# Binding a charged surface on aspartate 1-decarboxylase

A charged protein surface is already well served by water. A binder that covers it must replace the hydrogen bonds it displaces, while finding enough nonpolar contact to make the exchange worthwhile. This was the problem posed by a site on bacterial aspartate 1-decarboxylase, where acidic, basic and hydrophobic side chains lay close together. The binder was a nanobody, a single antibody domain with the binding loops CDR1, CDR2 and CDR3.

Target sequence: MYRTMMKSKIHRATVTQADLHYVGSLTIDADLMDSADLLPGERVDIVDIDNGARLSTYVIEGPRNSGVIGINGAAARLISPGDLVIVIAYAMVTDEDAAKLEPRVVFVDGENRVAGLGSDPAGVPAGSELRRGDVADG

Starting nanobody: EVQLVESGGGLVQPGGSLRLSCAASGYTISNSMMGWYRQAPGKGREFVAAIFSSGSTAYADSVKGRFTISRDNSKNTVYLQMNSLRAEDTAVYYCAAYPNGASPRNYWGQGTQVTVSS

Predicted starting complex, target first:
Amino acid sequence: MYRTMMKSKIHRATVTQADLHYVGSLTIDADLMDSADLLPGERVDIVDIDNGARLSTYVIEGPRNSGVIGINGAAARLISPGDLVIVIAYAMVTDEDAAKLEPRVVFVDGENRVAGLGSDPAGVPAGSELRRGDVADG
Amino acid sequence: EVQLVESGGGLVQPGGSLRLSCAASGYTISNSMMGWYRQAPGKGREFVAAIFSSGSTAYADSVKGRFTISRDNSKNTVYLQMNSLRAEDTAVYYCAAYPNGASPRNYWGQGTQVTVSS
């Protein structure tokens, strides 16, 4: 049986540009794409933390080490420069591979540079005010 | 078969320096992101540094300014220069390779122990 599993996410990246006139896509610094195991053309979901919007699109390469997170096309109506987003990628894997899957959780700084890379989907950056969703208070 | 073999760990006094090496075989390091991680007793594995295929680098805040990741593509080897070492840097250090594509796992070395104590 195949399962759809989160294979990676880029957590709380800052949108750097938005352009209604480009073909609908998400431009990502190719170094970030490498850290999140993203190929050009790959489907991702975007969640906007500032307004709650969620949408799906595909990724295109931006300049390496640029920090670019560019919202292209109609999505620019929902997601604005300066917003914090989570970019989430999924993979269809067998039950056997799902047990072995080591997802990539990418944490970035305010310039969208990699500041941490873990494998715990519930993990938070060191020193963060974010709370883990898997820890019950009793 | 992909193998990553770390070396260069040891015992060092606070303020000292060590240079770790990660020799790769069965894998071309220049085409992917490579990284260093560490794990202290009783703690989870912690990101230390990465070097991208472009040559750009990234560091955890706790090591910025003290550690430098680099590579020598001709030797298929990644390095971690560790300066101004502190007791909290004591850990097993692991080299990691992050292949592009459908692999469900990354590649990890066996680890090399770094101990900072007086």

Residues are numbered sequentially along each chain, without antibody numbering. All structures and changes in binding were computed from modelled interfaces, and none was measured.

In the starting model, the nanobody's framework residues Tyr37 and Phe47 covered the target strand from Val114 to Leu117. CDR1 touched the target's Ser35 and Leu117, and CDR2 gathered around its Asp31. CDR3 ran from the target's Asp37 to its Lys100, Glu102 and Arg104. Each variant was built from, and compared with, the best design so far.

## CDR2 around the target's Asp31

The first variant combined two CDR2 mutations, serine 54 to threonine and tyrosine 59 to valine. Ser54 had hydrogen-bonded to the target's Asp31 and rested against its Arg64, while Tyr59 only grazed the target's Val114 and Ala115. Predicted binding was far weaker, and the model could not place the nanobody reliably. Both new side chains branch close to the backbone and may have disturbed the loop, but their effects could not be separated.

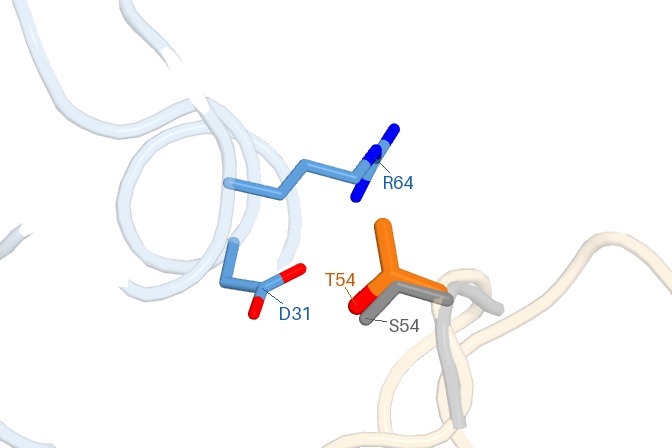
Serine 54 to threonine, laid onto the earlier pose near Asp31 and Arg64, with the old side chain gray, the new one orange and target residues blue. The close-ups each come from a single predicted structure, whose polar contacts are dashed; the description keeps to bonds found in a majority of the models.

Serine 54 to glutamine was then tried alone, replacing the same short hydrogen-bond partner of the target's Asp31. The predicted effect was strongly negative, again without a dependable binding pose. Glutamine can donate hydrogen bonds, but this position may have had room for little more than serine.

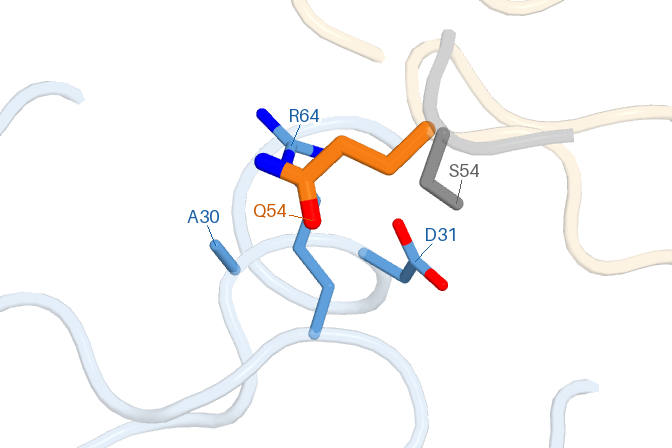
Serine 54 to glutamine, laid onto the earlier pose near the target's Ala30, Asp31 and Arg64.

## CDR3 near the target's Asp34 and Asp37

In CDR3, asparagine 100 to aspartate altered a residue that only brushed the target's Asp34 and Asp37. The mutation was predicted to be very damaging, and no credible complex emerged. Since the two side chains have almost the same shape, repulsion from the target's aspartates was the likely cause.

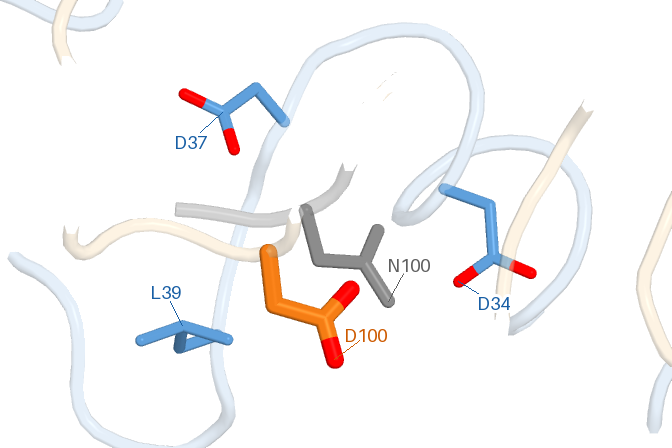
Asparagine 100 to aspartate, with the target's Asp34, Asp37 and Leu39.

Next door, glycine 101 to tyrosine added a ring where the binder's backbone had hydrogen-bonded to the target's Asp37. Predicted binding was weaker. The nanobody took a different pose, with the tyrosine against the target's Met5, Ala99, Leu101, Pro103 and Pro121 and hydrogen bonds to the backbone of its Met6, Ala99 and Leu101. The ring probably did not fit the original arrangement, and its new contacts apparently failed to repay the move.

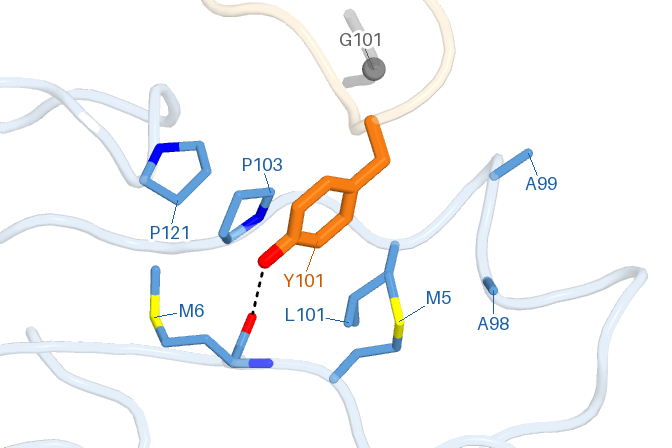
Glycine 101 to tyrosine, with the old binder laid onto the new pose near the target's Met5, Met6, Ala99, Leu101, Pro103 and Pro121.

## Side chains facing the target's Val114, Leu117 and Lys100

Phenylalanine 52 to tyrosine added a hydroxyl to the CDR2 ring that lay against the target's Asp31 and Val114. Predicted binding became much weaker, and the pose was left uncertain. The ring may have fitted too closely to accommodate an extra polar group.

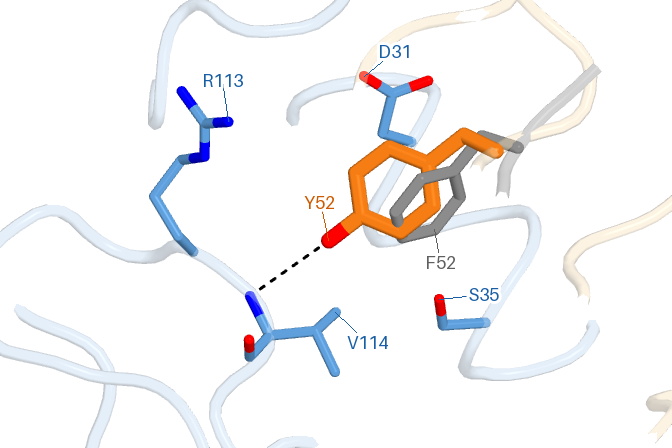
Phenylalanine 52 to tyrosine, with the target's Asp31, Ser35, Arg113 and Val114.

The binder's Tyr98, in CDR3, leaned on the target's Arg104 and Leu117. Mutating tyrosine 98 to glutamate had a large negative predicted effect and gave no trustworthy pose. Although the arginine offered an opposite charge, covering a carboxylate beside leucine, with the target's aspartates nearby, was probably too costly.

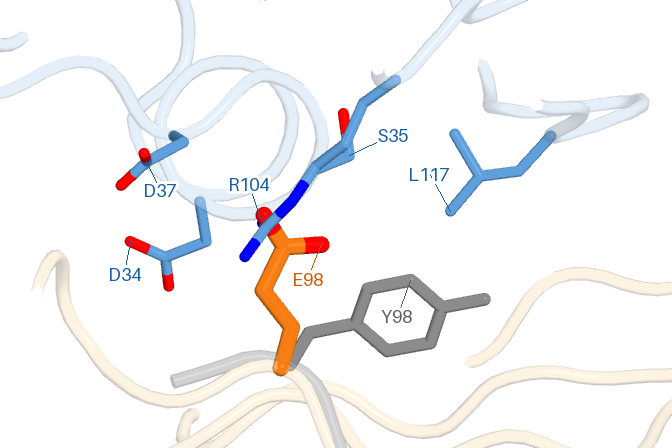
Tyrosine 98 to glutamate, laid onto the earlier pose near the target's Asp34, Asp37, Arg104 and Leu117.

Arginine 105 to glutamate reversed the charge of a CDR3 residue that touched the target's Lys100 and hydrogen-bonded to its backbone. This was predicted to be severely damaging, with no settled placement of the nanobody. Glutamate cannot donate a hydrogen bond to a backbone carbonyl, and it may also have been repelled by the target's Glu102.

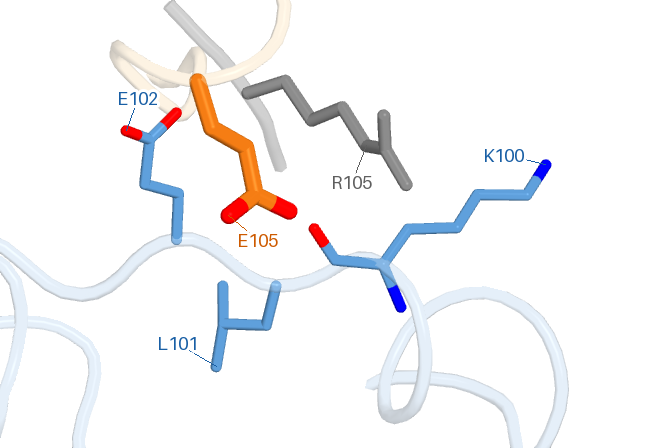
Arginine 105 to glutamate, laid onto the earlier pose near the target's Lys100, Leu101 and Glu102.

Tyrosine 98 to leucine returned to the ring that touched the target's Arg104 and Leu117. Predicted binding was stronger, and this variant became the best design so far. Leucine kept the contact with Leu117 and formed a backbone hydrogen bond to Arg104, while the binder's Arg105 gained contact with the target's Glu102. Taken with the glutamate result, this suggested that the position suited a compact nonpolar side chain, which perhaps let CDR3 settle more comfortably.

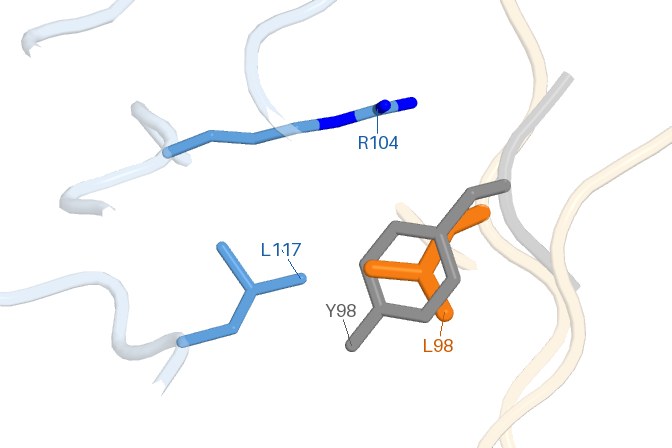
Tyrosine 98 to leucine, with the target's Arg104 and Leu117.

## The target's acidic helix and the CDR3 contact surface

Serine 56 to lysine put a positive charge in place of a CDR2 hydroxyl that hydrogen-bonded to the target's Asp31. The predicted effect was strongly negative. Lysine lay against Asp31 and hydrogen-bonded to the target's Asn65, but the binder's Ser54 lost its bond to Asp31, and its Phe52 left the target's Val114 for Ser35. The long side chain seemed to have displaced its neighbors.

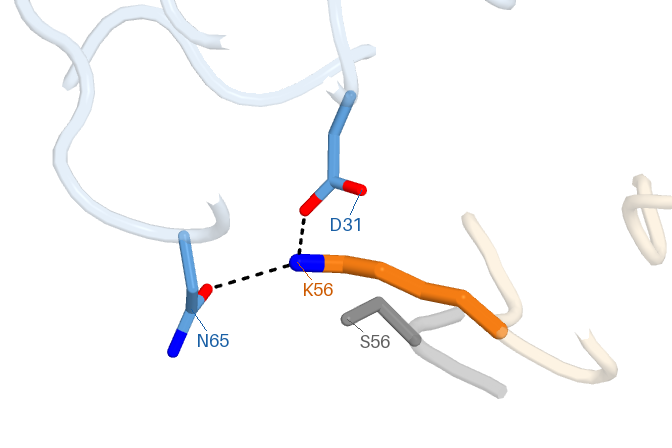
Serine 56 to lysine, with the target's Asp31 and Asn65.

Asparagine 100 to lysine changed the CDR3 residue that had made only glancing contact with the target's Asp34, Asp37 and Arg104. The mutation was predicted to be advantageous and was carried forward alongside Leu98. Lysine formed a salt bridge with the target's Asp34, lay along its Leu39 and hydrogen-bonded to the backbone of its Leu38. Elsewhere, the binder's Ser56, Leu98 and Pro104 lost their respective contacts with the target's Asp31, Leu117 and Leu101. The contrast with aspartate at this position suggested that a positive charge able to reach the acidic patch outweighed those losses.

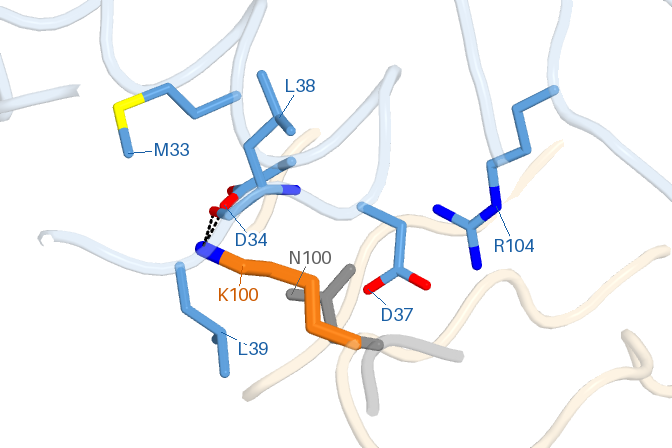
Asparagine 100 to lysine, with the target's Asp34, Asp37, Leu38, Leu39 and Arg104.

The next variant paired methionine 33 to leucine in CDR1 with proline 104 to leucine in CDR3. The methionine had touched the target's Ser35 and Leu117, and the proline had shared a backbone hydrogen bond with its Glu102. Predicted binding was stronger, so both mutations joined the best design so far. The binder's Leu33 touched only Ser35, while its Leu104 kept the backbone bond and spread over the target's Asp97, Lys100 and Leu101. The binder's Leu98 now rested on the target's Arg104 and Leu117, and its Asn106 met Glu102. Broader CDR3 packing was a plausible explanation, but neither mutation was tested alone.

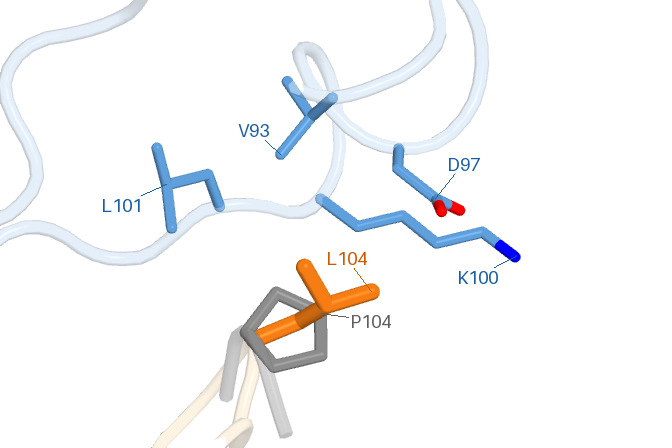
Proline 104 to leucine, with the target's Val93, Asp97, Lys100 and Leu101.

## CDR2 between the target's Asp31 and Asn65, and the CDR3 tip

Serine 56 to lysine was tried on this updated design, in which the serine rested against the target's Asn65. The predicted effect was negative. Lysine kept that contact and formed a salt bridge with the target's Asp31, but it also approached the target's Arg113. Like-charge repulsion, together with the difficulty of fitting a long side chain, may have outweighed the salt bridge.

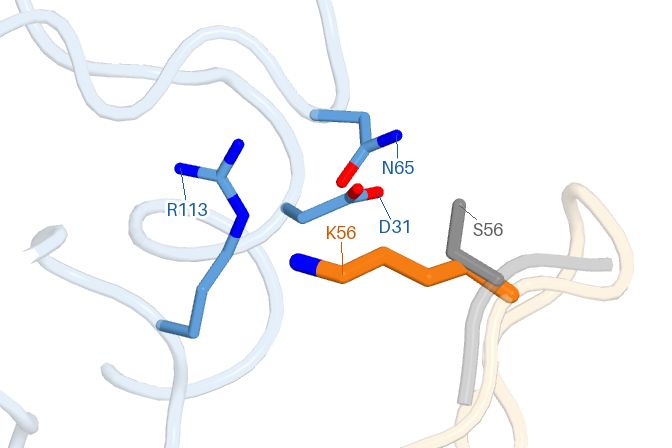
Serine 56 to lysine, with the target's Asp31, Asn65 and Arg113.

Phenylalanine 52 to threonine removed the ring that lay across the target's Asp31 and Val114. Predicted binding was far weaker. Threonine scarcely reached the target's Asp31 and Ser35, and the binder's Lys100 lost its packing against Asp34 and its bond to the Leu38 backbone. The binder's Ser56 traded Asn65 for a hydrogen bond to Asp31, and its Asn106 gained one to Glu102. These bonds apparently could not replace a ring that may also have steadied the surrounding interface.

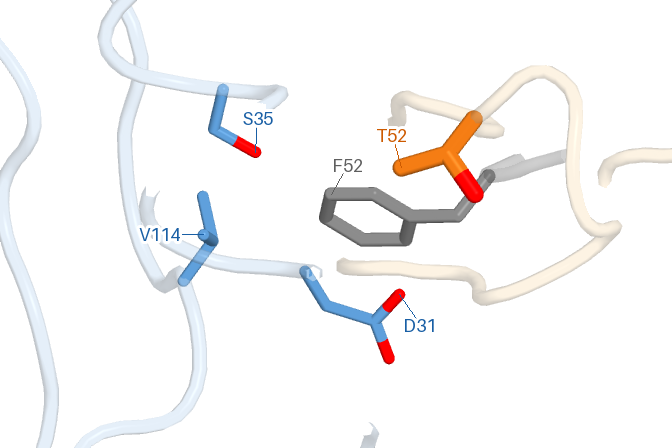
Phenylalanine 52 to threonine, with the target's Asp31, Ser35 and Val114.

Threonine 57 to proline changed a CDR2 residue with no lasting target contact. It was predicted to be tolerated, leaving binding about the same, and was not carried forward. Proline made no steady contact either, which probably explained the neutral result.

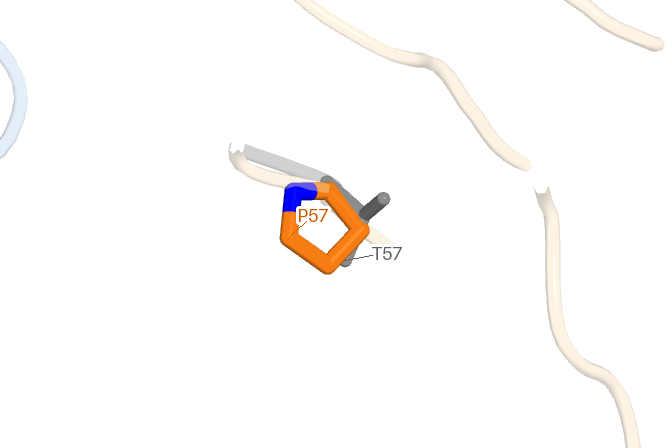
Threonine 57 to proline, with no target residue close enough to be drawn.

Serine 56 to lysine was next combined with glycine 101 to alanine. The serine had touched the target's Asn65, and the glycine backbone had bonded to its Asp37. The pair was predicted to be very damaging. Lysine engaged Asp31 and Asn65 but again sat near the target's Arg113, while alanine kept the backbone bond. The binder's Leu33 lost contact with the target's Ser35, as did its Arg105 with Glu102. The loss exceeded that with lysine alone, hinting that even a methyl group at position 101 was unwelcome, although alanine was never tested separately.

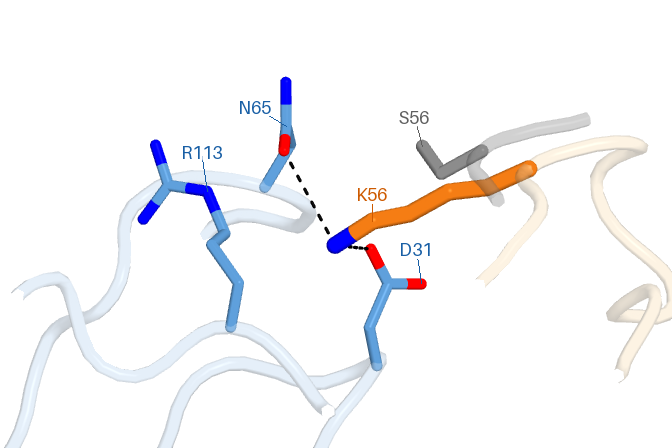
Serine 56 to lysine in the variant also carrying Ala101, with the target's Asp31, Asn65 and Arg113.

Another pairing joined serine 56 to lysine with alanine 102 to proline in CDR3. The serine had lain against the target's Asn65, whereas the alanine had no steady partner. The predicted effect was large and negative. Lysine again bonded to the target's Asp31 and Asn65 close to Arg113, proline found no lasting contact, and the binder's Asn106 lost its packing against the target's Glu102. Proline may have constrained the loop, but the contacts did not clearly explain the size of the loss.

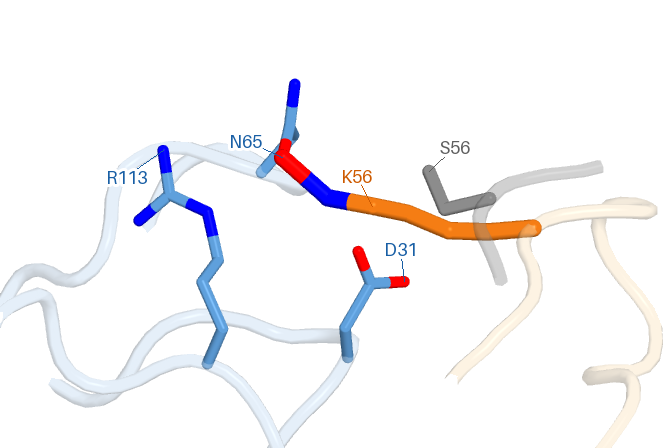
Serine 56 to lysine in the variant also carrying Pro102, with the target's Asp31, Asn65 and Arg113.

Phenylalanine 52 to aspartate placed an acid where the ring had covered the target's Asp31 and Val114. Predicted binding was much weaker. Aspartate formed a salt bridge with the target's Arg64 but sat close to its Asp31 and Asp34. The binder's Leu98 also lost its packing against the target's Arg104 and Leu117, though new hydrogen bonds appeared elsewhere. Repulsion probably compounded the loss of the ring.

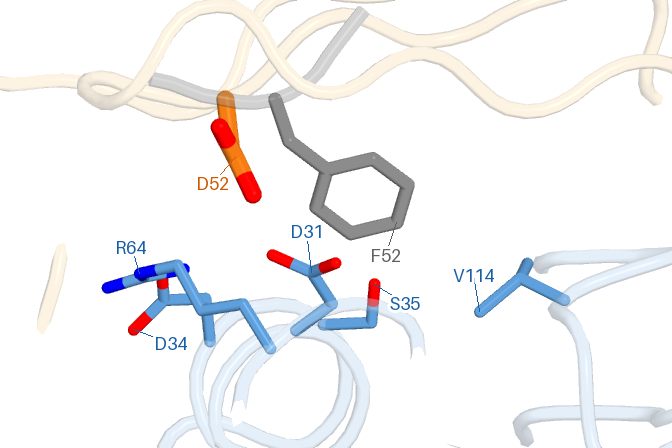
Phenylalanine 52 to aspartate, with the target's Asp31, Asp34, Ser35, Arg64 and Val114.

## The complete interface

The best design overall carried methionine 33 to leucine, tyrosine 98 to leucine, asparagine 100 to lysine and proline 104 to leucine. Its predicted binding was far stronger than that of the starting nanobody, and its interface was modelled with confidence.

Final nanobody: EVQLVESGGGLVQPGGSLRLSCAASGYTISNSLMGWYRQAPGKGREFVAAIFSSGSTAYADSVKGRFTISRDNSKNTVYLQMNSLRAEDTAVYYCAALPKGASLRNYWGQGTQVTVSS

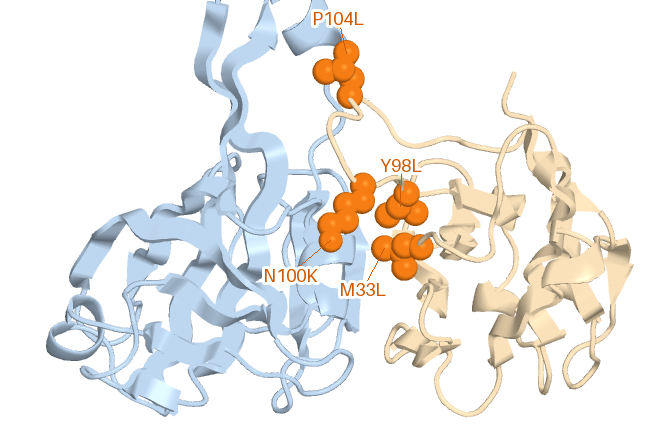
The whole final complex, with the target pale blue, the binder pale orange and the side chains that differ from the start as orange spheres.

## What this target wants from a binder

The predictions favored nonpolar cover for the target strand from Val114 to Leu117. The binder's Phe52 and Leu98 supplied it, along with Tyr37, Phe47 and Ala58, which were never varied. Position 52 favored phenylalanine over tyrosine, threonine or aspartate, while position 98 favored leucine over tyrosine or glutamate.

In CDR3, the predictions favored lysine at binder position 100, reaching the target's Asp34, and retention of Arg105 beside the target's Lys100 and Glu102. Backbone hydrogen bonds from binder positions 99, 101, 104 and 106 held the loop against the target's Arg104, Asp37 and Glu102. Leucines at binder positions 33 and 104 were favored as a pair.

The predictions also favored keeping the binder's Ser54, Ser56 and Gly101 small, and avoiding acids at its positions 52, 98, 100 and 105. A salt bridge alone was not enough: lysine at 56 and aspartate at 52 each formed one in models with weaker predicted binding. Charge was favored where the side chain could reach its partner while leaving the rest of the interface largely in place.